Interviewer: The starting design is a nanobody against a CID domain-containing protein from Dothideomycetes, with both chains numbered sequentially.

Target: MAFTEDSLKAKLSSLNETQEAISTVGQWILFHRRHAERIAQVWIQRMRESTPSKKLVLIYLANEITQTSKMRKKEEFLRAFEPILADATQIAYKGSPADTQNKIRRVVEVWRQRNIFNPAVQQEVREEA

Starting design: DVQLVESGGGLVQPGGSLRLSCAASGRTIINDVVGWFRQAPGKEREFVVAINELGFTKDAVSLEGRFTISRDNAKNTVYLQINSLRPEDTAVYYCASGRGLVTLIPPSPSSYDYWGQGTLVTVSS

Predicted structure:
């Protein structure tokens, strides 16, 4: 189906912390990689508006999208997320319980070890978590 | 050389508990999916439980939650806690690791690159 911002918002609302939900929404997003910049902007706006638990789920979604893009050698989502990822990490990390903070740090460490993002972005993201 | 070494197998009574360990050397498995499989005599190797690089776990539904995986990244080690042991749990238990780039945990042995030698668990009265 065609991409609309409303369709994306509906799918972000349906997200929960299950692997199935994250994978299903992630696959739909990856299909629409020509809209990567718009998707990243809707994603970070949702991050700003969400509860701490939902923020973590959004981090898991970004992880699914960007790691899959890296594996497939498609740069659109990597370029779209790199400029916003440090801010998003700070937003998700601040005000979260310790358990949630630990999970965010784990994702950031995986990104660093796998060289998902360019080194400058990796350093900025690590500083926020 | 990458090695996965299972330990902790042995003879236990029905209803008992056992904790298996899988220690890795030659490779840091912190970013891997790590799984436990088992093979009973005369049967095919079957999926038990796995944990991915983000801490998500998946277990075989038929095992009714009696098998719990955990990970100690500082020790490069993964554990399998087996509770309420039954005679049908008698098997050689294998640790396996593979690259986890996505959220889903694969139940297929073909998705795992490194395998241990196995440790025998025998459940008998």
């Amino acid at each position: 189906m065609a991409f609309t911002e409303d369709s994306l918002k509906a799918k972000l609302s349906s997200l929960n912390e299950t692997q199935e939900a994250i994978s299903t929404v992630g696959q739909w997003i990856l299909f629409h990689r020509r809209h990567a910049e718009r998707i990243a902007q809707v994603w970070i706006q949702r991050m700003r508006e969400s509860t701490p638990s939902k923020k973590l789920v959004l981090i898991y979604l970004a992880n699914e999208i960007t790691q899959t893009s890296k594996m497939r050698k498609k740069e659109e989502f990597l370029r779209a997320f790199e400029p916003i990822l440090a801010d998003a990490t700070q937003i998700a990390y601040k005000g979260s319980p310790a358990d949630t903070q630990n999970k965010i740090r784990r994702v950031v460490e995986v990104w660093r070890q796998r060289n998902i993002f360019n080194p400058a972005v990796q350093q900025e993201v690590r500083e926020e978590a | 050389d990458v090695q996965l070494v299972e330990s902790g197998g042995g003879l236990v009574q029905p209803g008992g508990s056992l904790r298996l360990s899988c220690a890795a050397s030659g490779r840091t498995i912190i970013n891997d999916v790590v799984g436990w499989f088992r093979q009973a005599p005369g049967k095919e190797r079957e999926f038990v439980v796995a944990i991915n690089e983000l801490g998500f776990t998946k277990d075989a539904v038929s095992l009714e939650g009696r098998f719990t995986i955990s990970r100690d990244n500082a020790k490069n080690t993964v554990y399998l806690q087996i509770n309420s042991l039954r005679p049908e749990d008698t098997a050689v238990y294998y640790c396996a690791s593979g690259r986890g780039l996505v959220t889903l945990i694969p139940p297929s042995p073909s998705s795992y690159d490194y395998w241990g030698q196995g440790t025998l668990v025998t459940v008998s009265s």

How does it sit?

Designer: All structures and binding effects here are computed, not measured. The site is mostly helical. The binder's CDR1 and Glu53 meet target Arg106 and Arg114, CDR2 also covers target Tyr60, and CDR3 spans target Gln19, Ser23, Glu64 and Met71.

Interviewer: In the binder, are proline in place of Leu101 and phenylalanine in place of Ile105 expected to increase affinity?

Designer: No, a decrease is expected. These CDR3 residues originally rest on target Met71 and Gln19. The variant has no reliable pose, so neither substitution can be singled out.

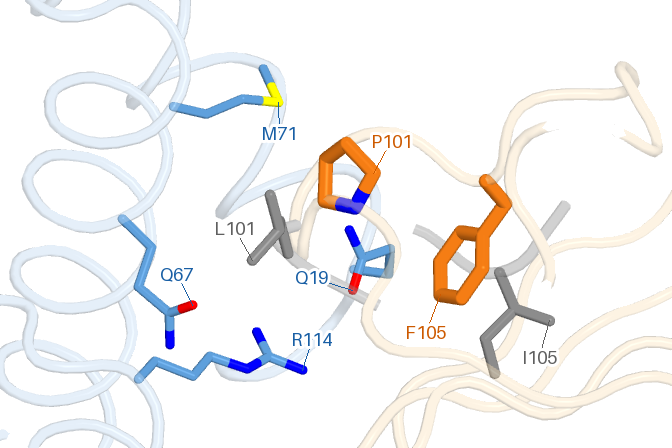
Proline at 101 and phenylalanine at 105 near target Gln19 and Met71, with old side chains gray, new ones orange and target residues blue. In every panel, a dashed line is a polar contact in that particular model; the text goes by what most predictions agree on, which may be fewer bonds.

Interviewer: Would glutamate in place of Asn31 and histidine in place of Thr103 mature affinity?

Designer: No, predicted affinity erodes sharply, and docking is uncertain. Asn31 hydrogen-bonds to target Arg106 and Gln113, and Thr103 to target Glu64. Longer side chains may not fit those bonds.

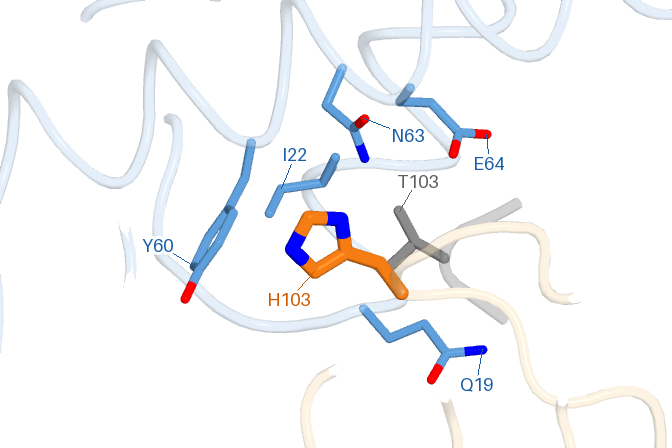
Histidine at 103 near target Gln19 and Glu64.

Interviewer: How does the binder fare with glutamate in place of Gly100 and valine in place of Thr103?

Designer: Far worse in prediction, with no dependable pose. Gly100's backbone bonds to target Arg114, where a side chain might strain the loop. Valine mimics threonine's shape but lacks a hydroxyl for target Glu64.

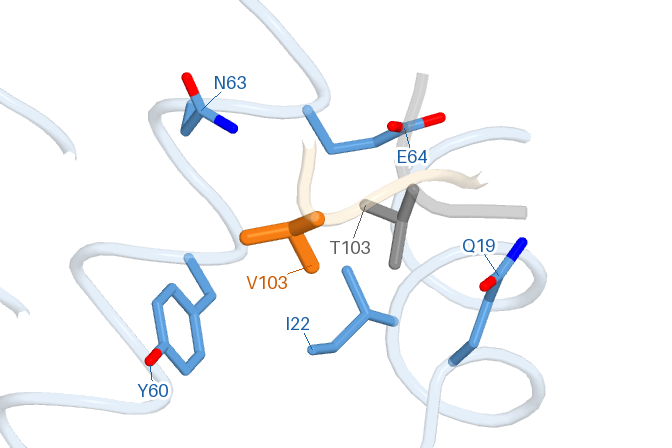
Valine at 103 near target Ile22 and Glu64.

Interviewer: Should threonine in place of Glu53, glutamine in place of Phe56 and aspartate in place of Leu104 raise affinity?

Designer: No, a large decrease is expected, and placement is unclear. The step removes a salt bridge to target Arg114, a ring against target Tyr60 and a nonpolar contact with target Ser23. Any could matter.

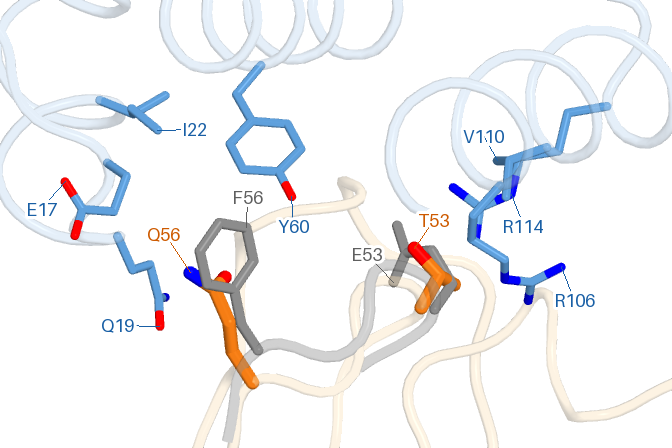
Threonine at 53 and glutamine at 56 near target Tyr60 and Arg114.

Interviewer: Are leucine in place of Ile30, phenylalanine in place of Glu53 and glutamine in place of Arg99 affinity-maturing?

Designer: Yes, predicted affinity matures, and this becomes the working design. Phe53 gives up the salt bridge and lies against target Val107 and Val110, plausibly a good nonpolar match. Leu30 loses its hold on target Arg106, while position 99 has no stable contact either way. Credit stays with the trio.

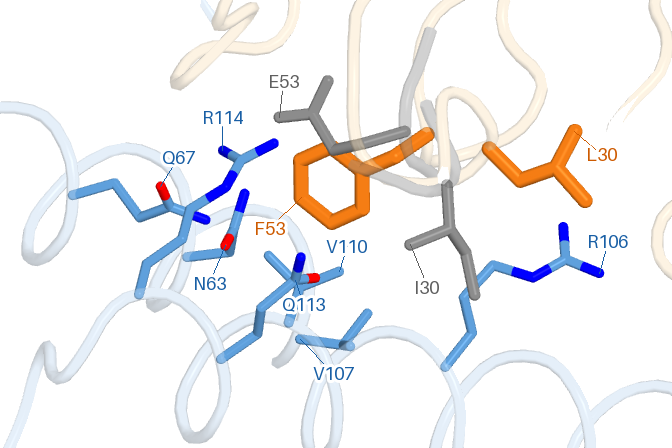
Phenylalanine at 53 and leucine at 30 near target Arg106, Val107 and Val110.

Interviewer: How do isoleucine in place of Leu54, aspartate in place of Leu101 and lysine in place of Thr103 fare?

Designer: Far worse, as modelled, with no settled pose. Leu54 leans on target Tyr60, Leu101 on target Met71, and Thr103 on target Gln19 and Ile22. Lysine could complement nearby target Glu64, but new charges may suit this close packing poorly.

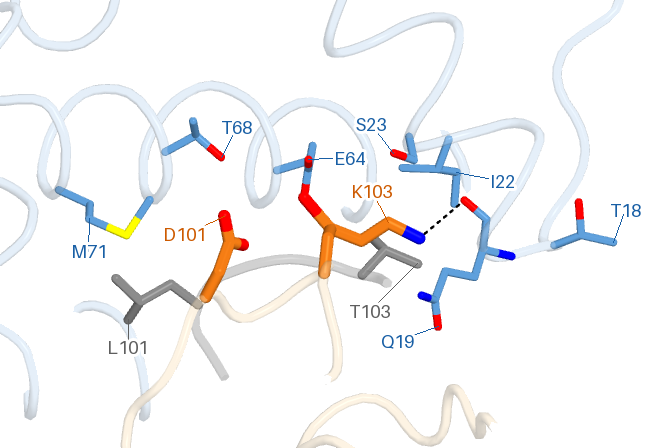
Lysine at 103 and aspartate at 101 near target Glu64 and Met71.

Interviewer: Are asparagine in place of Thr28 and phenylalanine in place of Leu104 expected to increase affinity?

Designer: Yes, an increase is expected, and both carry forward. Position 28 goes from grazing target Gln113 to grazing target Arg106, and Phe104 loses contact with target Ser23. Phe53 now reaches target Arg114, but the contacts hardly explain the gain.

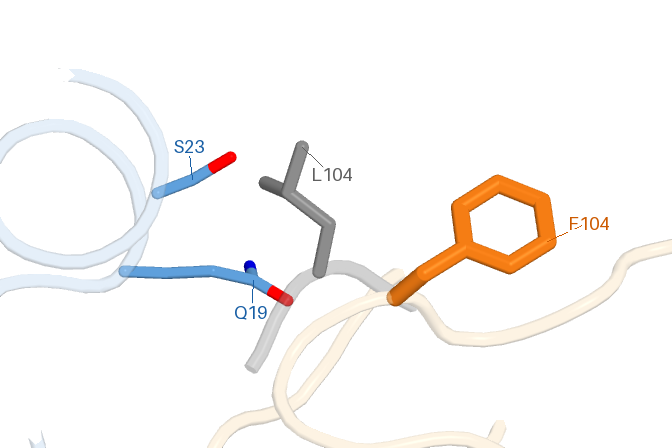
Phenylalanine at 104 near target Gln19 and Ser23.

Interviewer: Would tyrosine in place of Phe56 and leucine in place of Thr103 mature affinity?

Designer: No, computed affinity erodes greatly. Tyr56 bonds to the backbone of target Glu17 but leaves target Ile22 and Tyr60. Leu103 touches target Glu64 without threonine's hydrogen bonds, and Asn31 loses its bonds to target Arg106 and Gln113. The new contacts apparently cannot compensate.

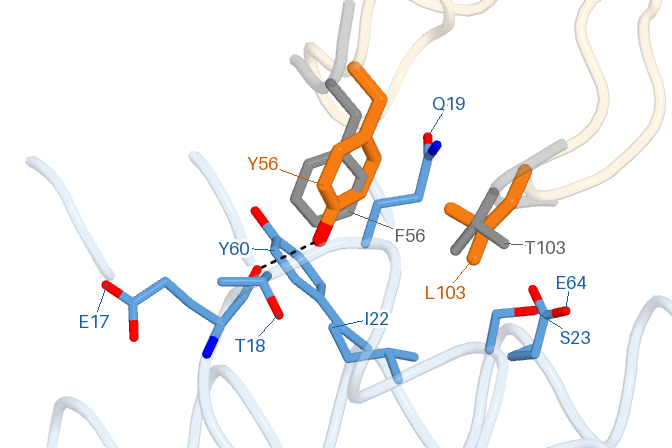
Tyrosine at 56 and leucine at 103 near target Glu17, Tyr60 and Glu64.

Interviewer: How does the binder fare with proline in place of Thr57 and isoleucine in place of Leu101?

Designer: Far worse in prediction, without a trustworthy pose. Thr57 only brushes target Gln19, and Leu101 meets target Met71. Proline's rigidity or isoleucine's branching might distort a loop.

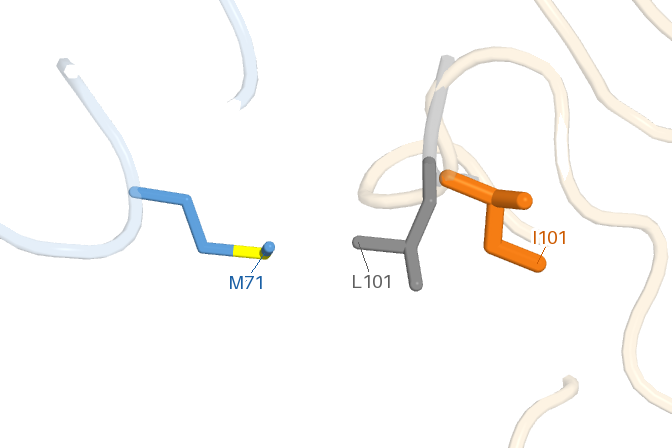
Isoleucine at 101 near target Met71.

Interviewer: Should tyrosine in place of Asn31 and asparagine in place of Phe53 raise affinity?

Designer: No, a steep decrease is expected, with docking unresolved. Tyrosine may be too bulky for Asn31's bonding site at target Arg106 and Gln113, and asparagine too polar for the target valines under Phe53.

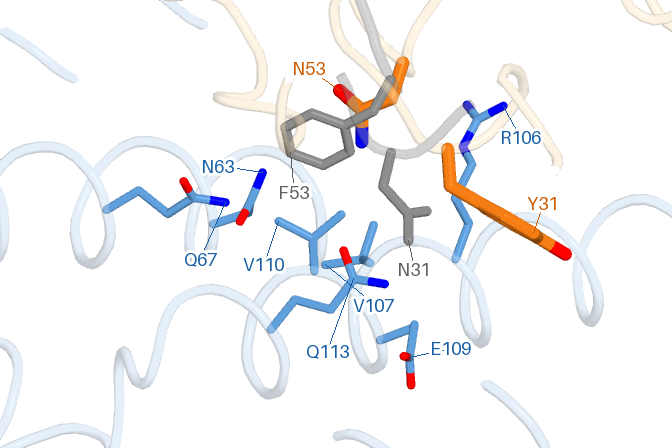
Tyrosine at 31 and asparagine at 53 near target Arg106, Val110 and Gln113.

Interviewer: Would threonine in place of Phe56 and asparagine in place of Thr103 be affinity-maturing?

Designer: No, predicted affinity erodes badly, and no clear pose emerges. Threonine probably cannot cover target Ile22 and Tyr60 as the ring does. Asparagine can hydrogen-bond, but perhaps not with the geometry target Glu64 needs.

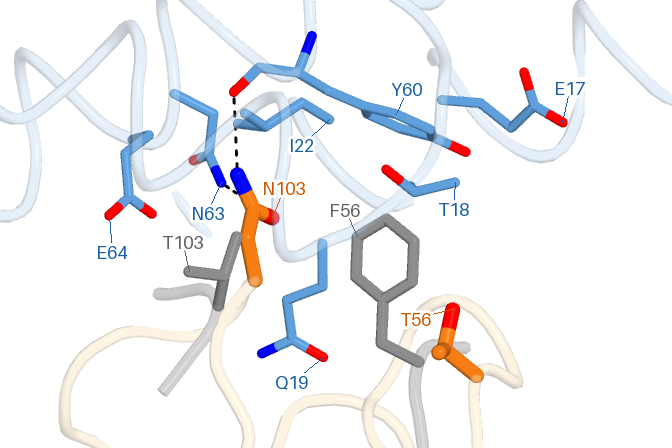
Asparagine at 103 and threonine at 56 near target Tyr60 and Glu64.

Interviewer: How do asparagine in place of Phe53, valine in place of Phe56 and proline in place of Ile105 fare?

Designer: Far worse, as computed, with placement uncertain. Ile105 merely skims target Gln19, so I suspect the lost rings over the target's valines and Tyr60, though proline could also bend CDR3.

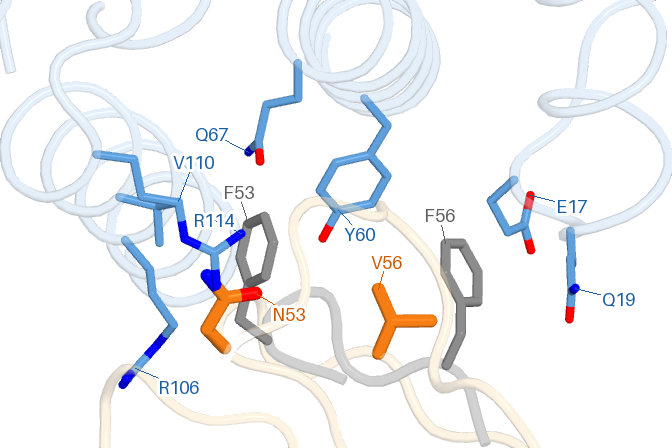
Asparagine at 53 and valine at 56 near target Tyr60 and Val110.

Interviewer: Are proline in place of Leu101 and leucine in place of Phe104 expected to increase affinity?

Designer: Yes, an increase is expected, giving a new working design. Pro101 leaves target Met71, while the restored Leu104 meets target Gln19 and Ser23. Binder Leu54 and Thr57 gain backbone bonds to target Tyr60 and Gln19, though Thr103 loses its backbone bond to target Glu64. The binder seems to resettle. Proline at 101 also appears in an earlier losing step, so its partners evidently matter.

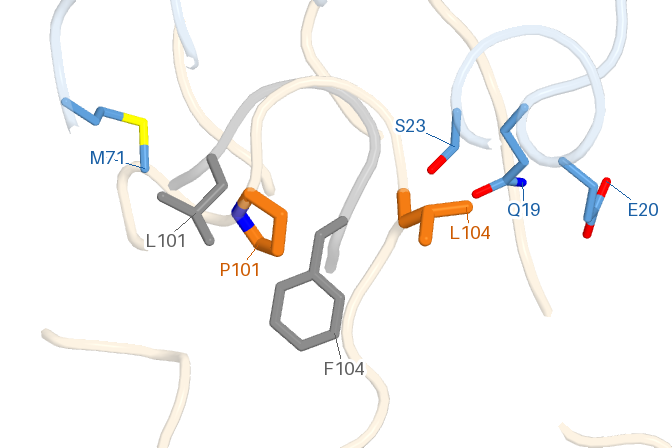
Leucine at 104 and proline at 101 near target Gln19, Ser23 and Met71.

Interviewer: Would glutamate in place of Phe53 and lysine in place of Leu104 mature affinity?

Designer: No, modelled affinity erodes sharply. Glu53 regains the salt bridge to target Arg114, and Lys104 bonds to target Ser23. But position 53 leaves target Asn63 and Val107, and position 104 leaves target Gln19. The polar gains seem not to repay the lost packing.

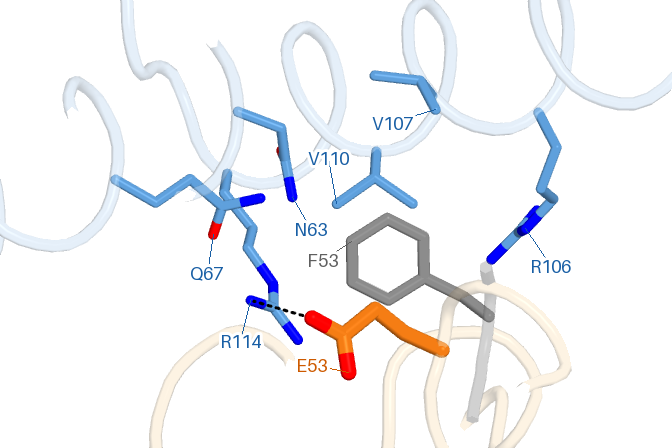
Glutamate at 53 near target Val107, Val110 and Arg114.

Interviewer: How does the binder fare with alanine in place of Phe53 and arginine in place of Gln99?

Designer: Worse in prediction. Ala53 trades the ring's packing for a backbone bond to target Arg106. Like Gln99, Arg99 touches target Arg114, but it brings positive charges together. Either could hurt.

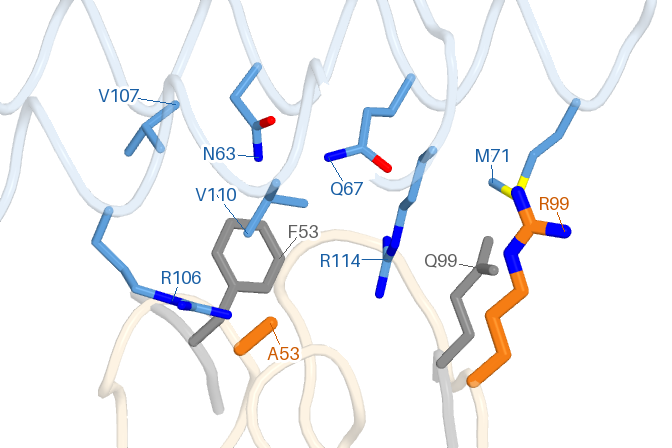
Alanine at 53 and arginine at 99 near target Arg106 and Arg114.

Interviewer: Which design is best overall?

Designer: The one carrying Asn28, Leu30, Phe53, Gln99 and Pro101. It has a confidently modelled interface and is predicted to bind far better than the start.

Final design: DVQLVESGGGLVQPGGSLRLSCAASGRNILNDVVGWFRQAPGKEREFVVAINFLGFTKDAVSLEGRFTISRDNAKNTVYLQINSLRPEDTAVYYCASGQGPVTLIPPSPSSYDYWGQGTLVTVSS

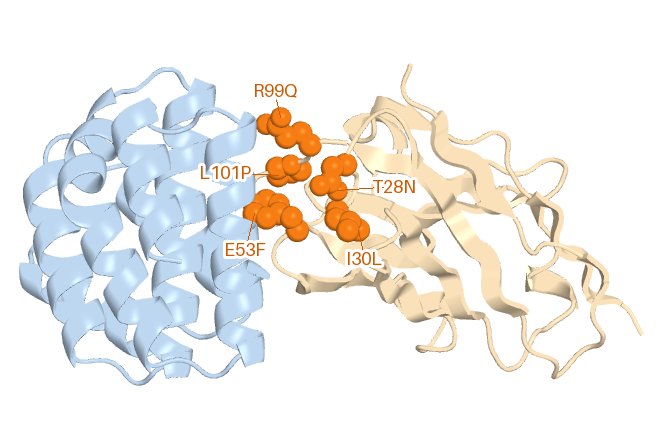
The final complex, with the target pale blue, the binder pale orange and side chains differing from the start as orange spheres.

Interviewer: What does this target want from a binder?

Designer: The predictions favor phenylalanine at binder position 53, over target Val107 and Val110, and at 56, over target Ile22 and Tyr60. They favor compact hydrogen-bonding residues: Asn31 for target Arg106 and Gln113, and Thr103 for target Glu64. Binder Leu54 against target Tyr60 and Leu104 against target Gln19 and Ser23 add nonpolar packing.

Every step changes several residues, so individual preferences remain inferences. The predictions argue against replacing Thr103 or either ring, putting charge at 104, and placing a positive side chain beside target Arg114.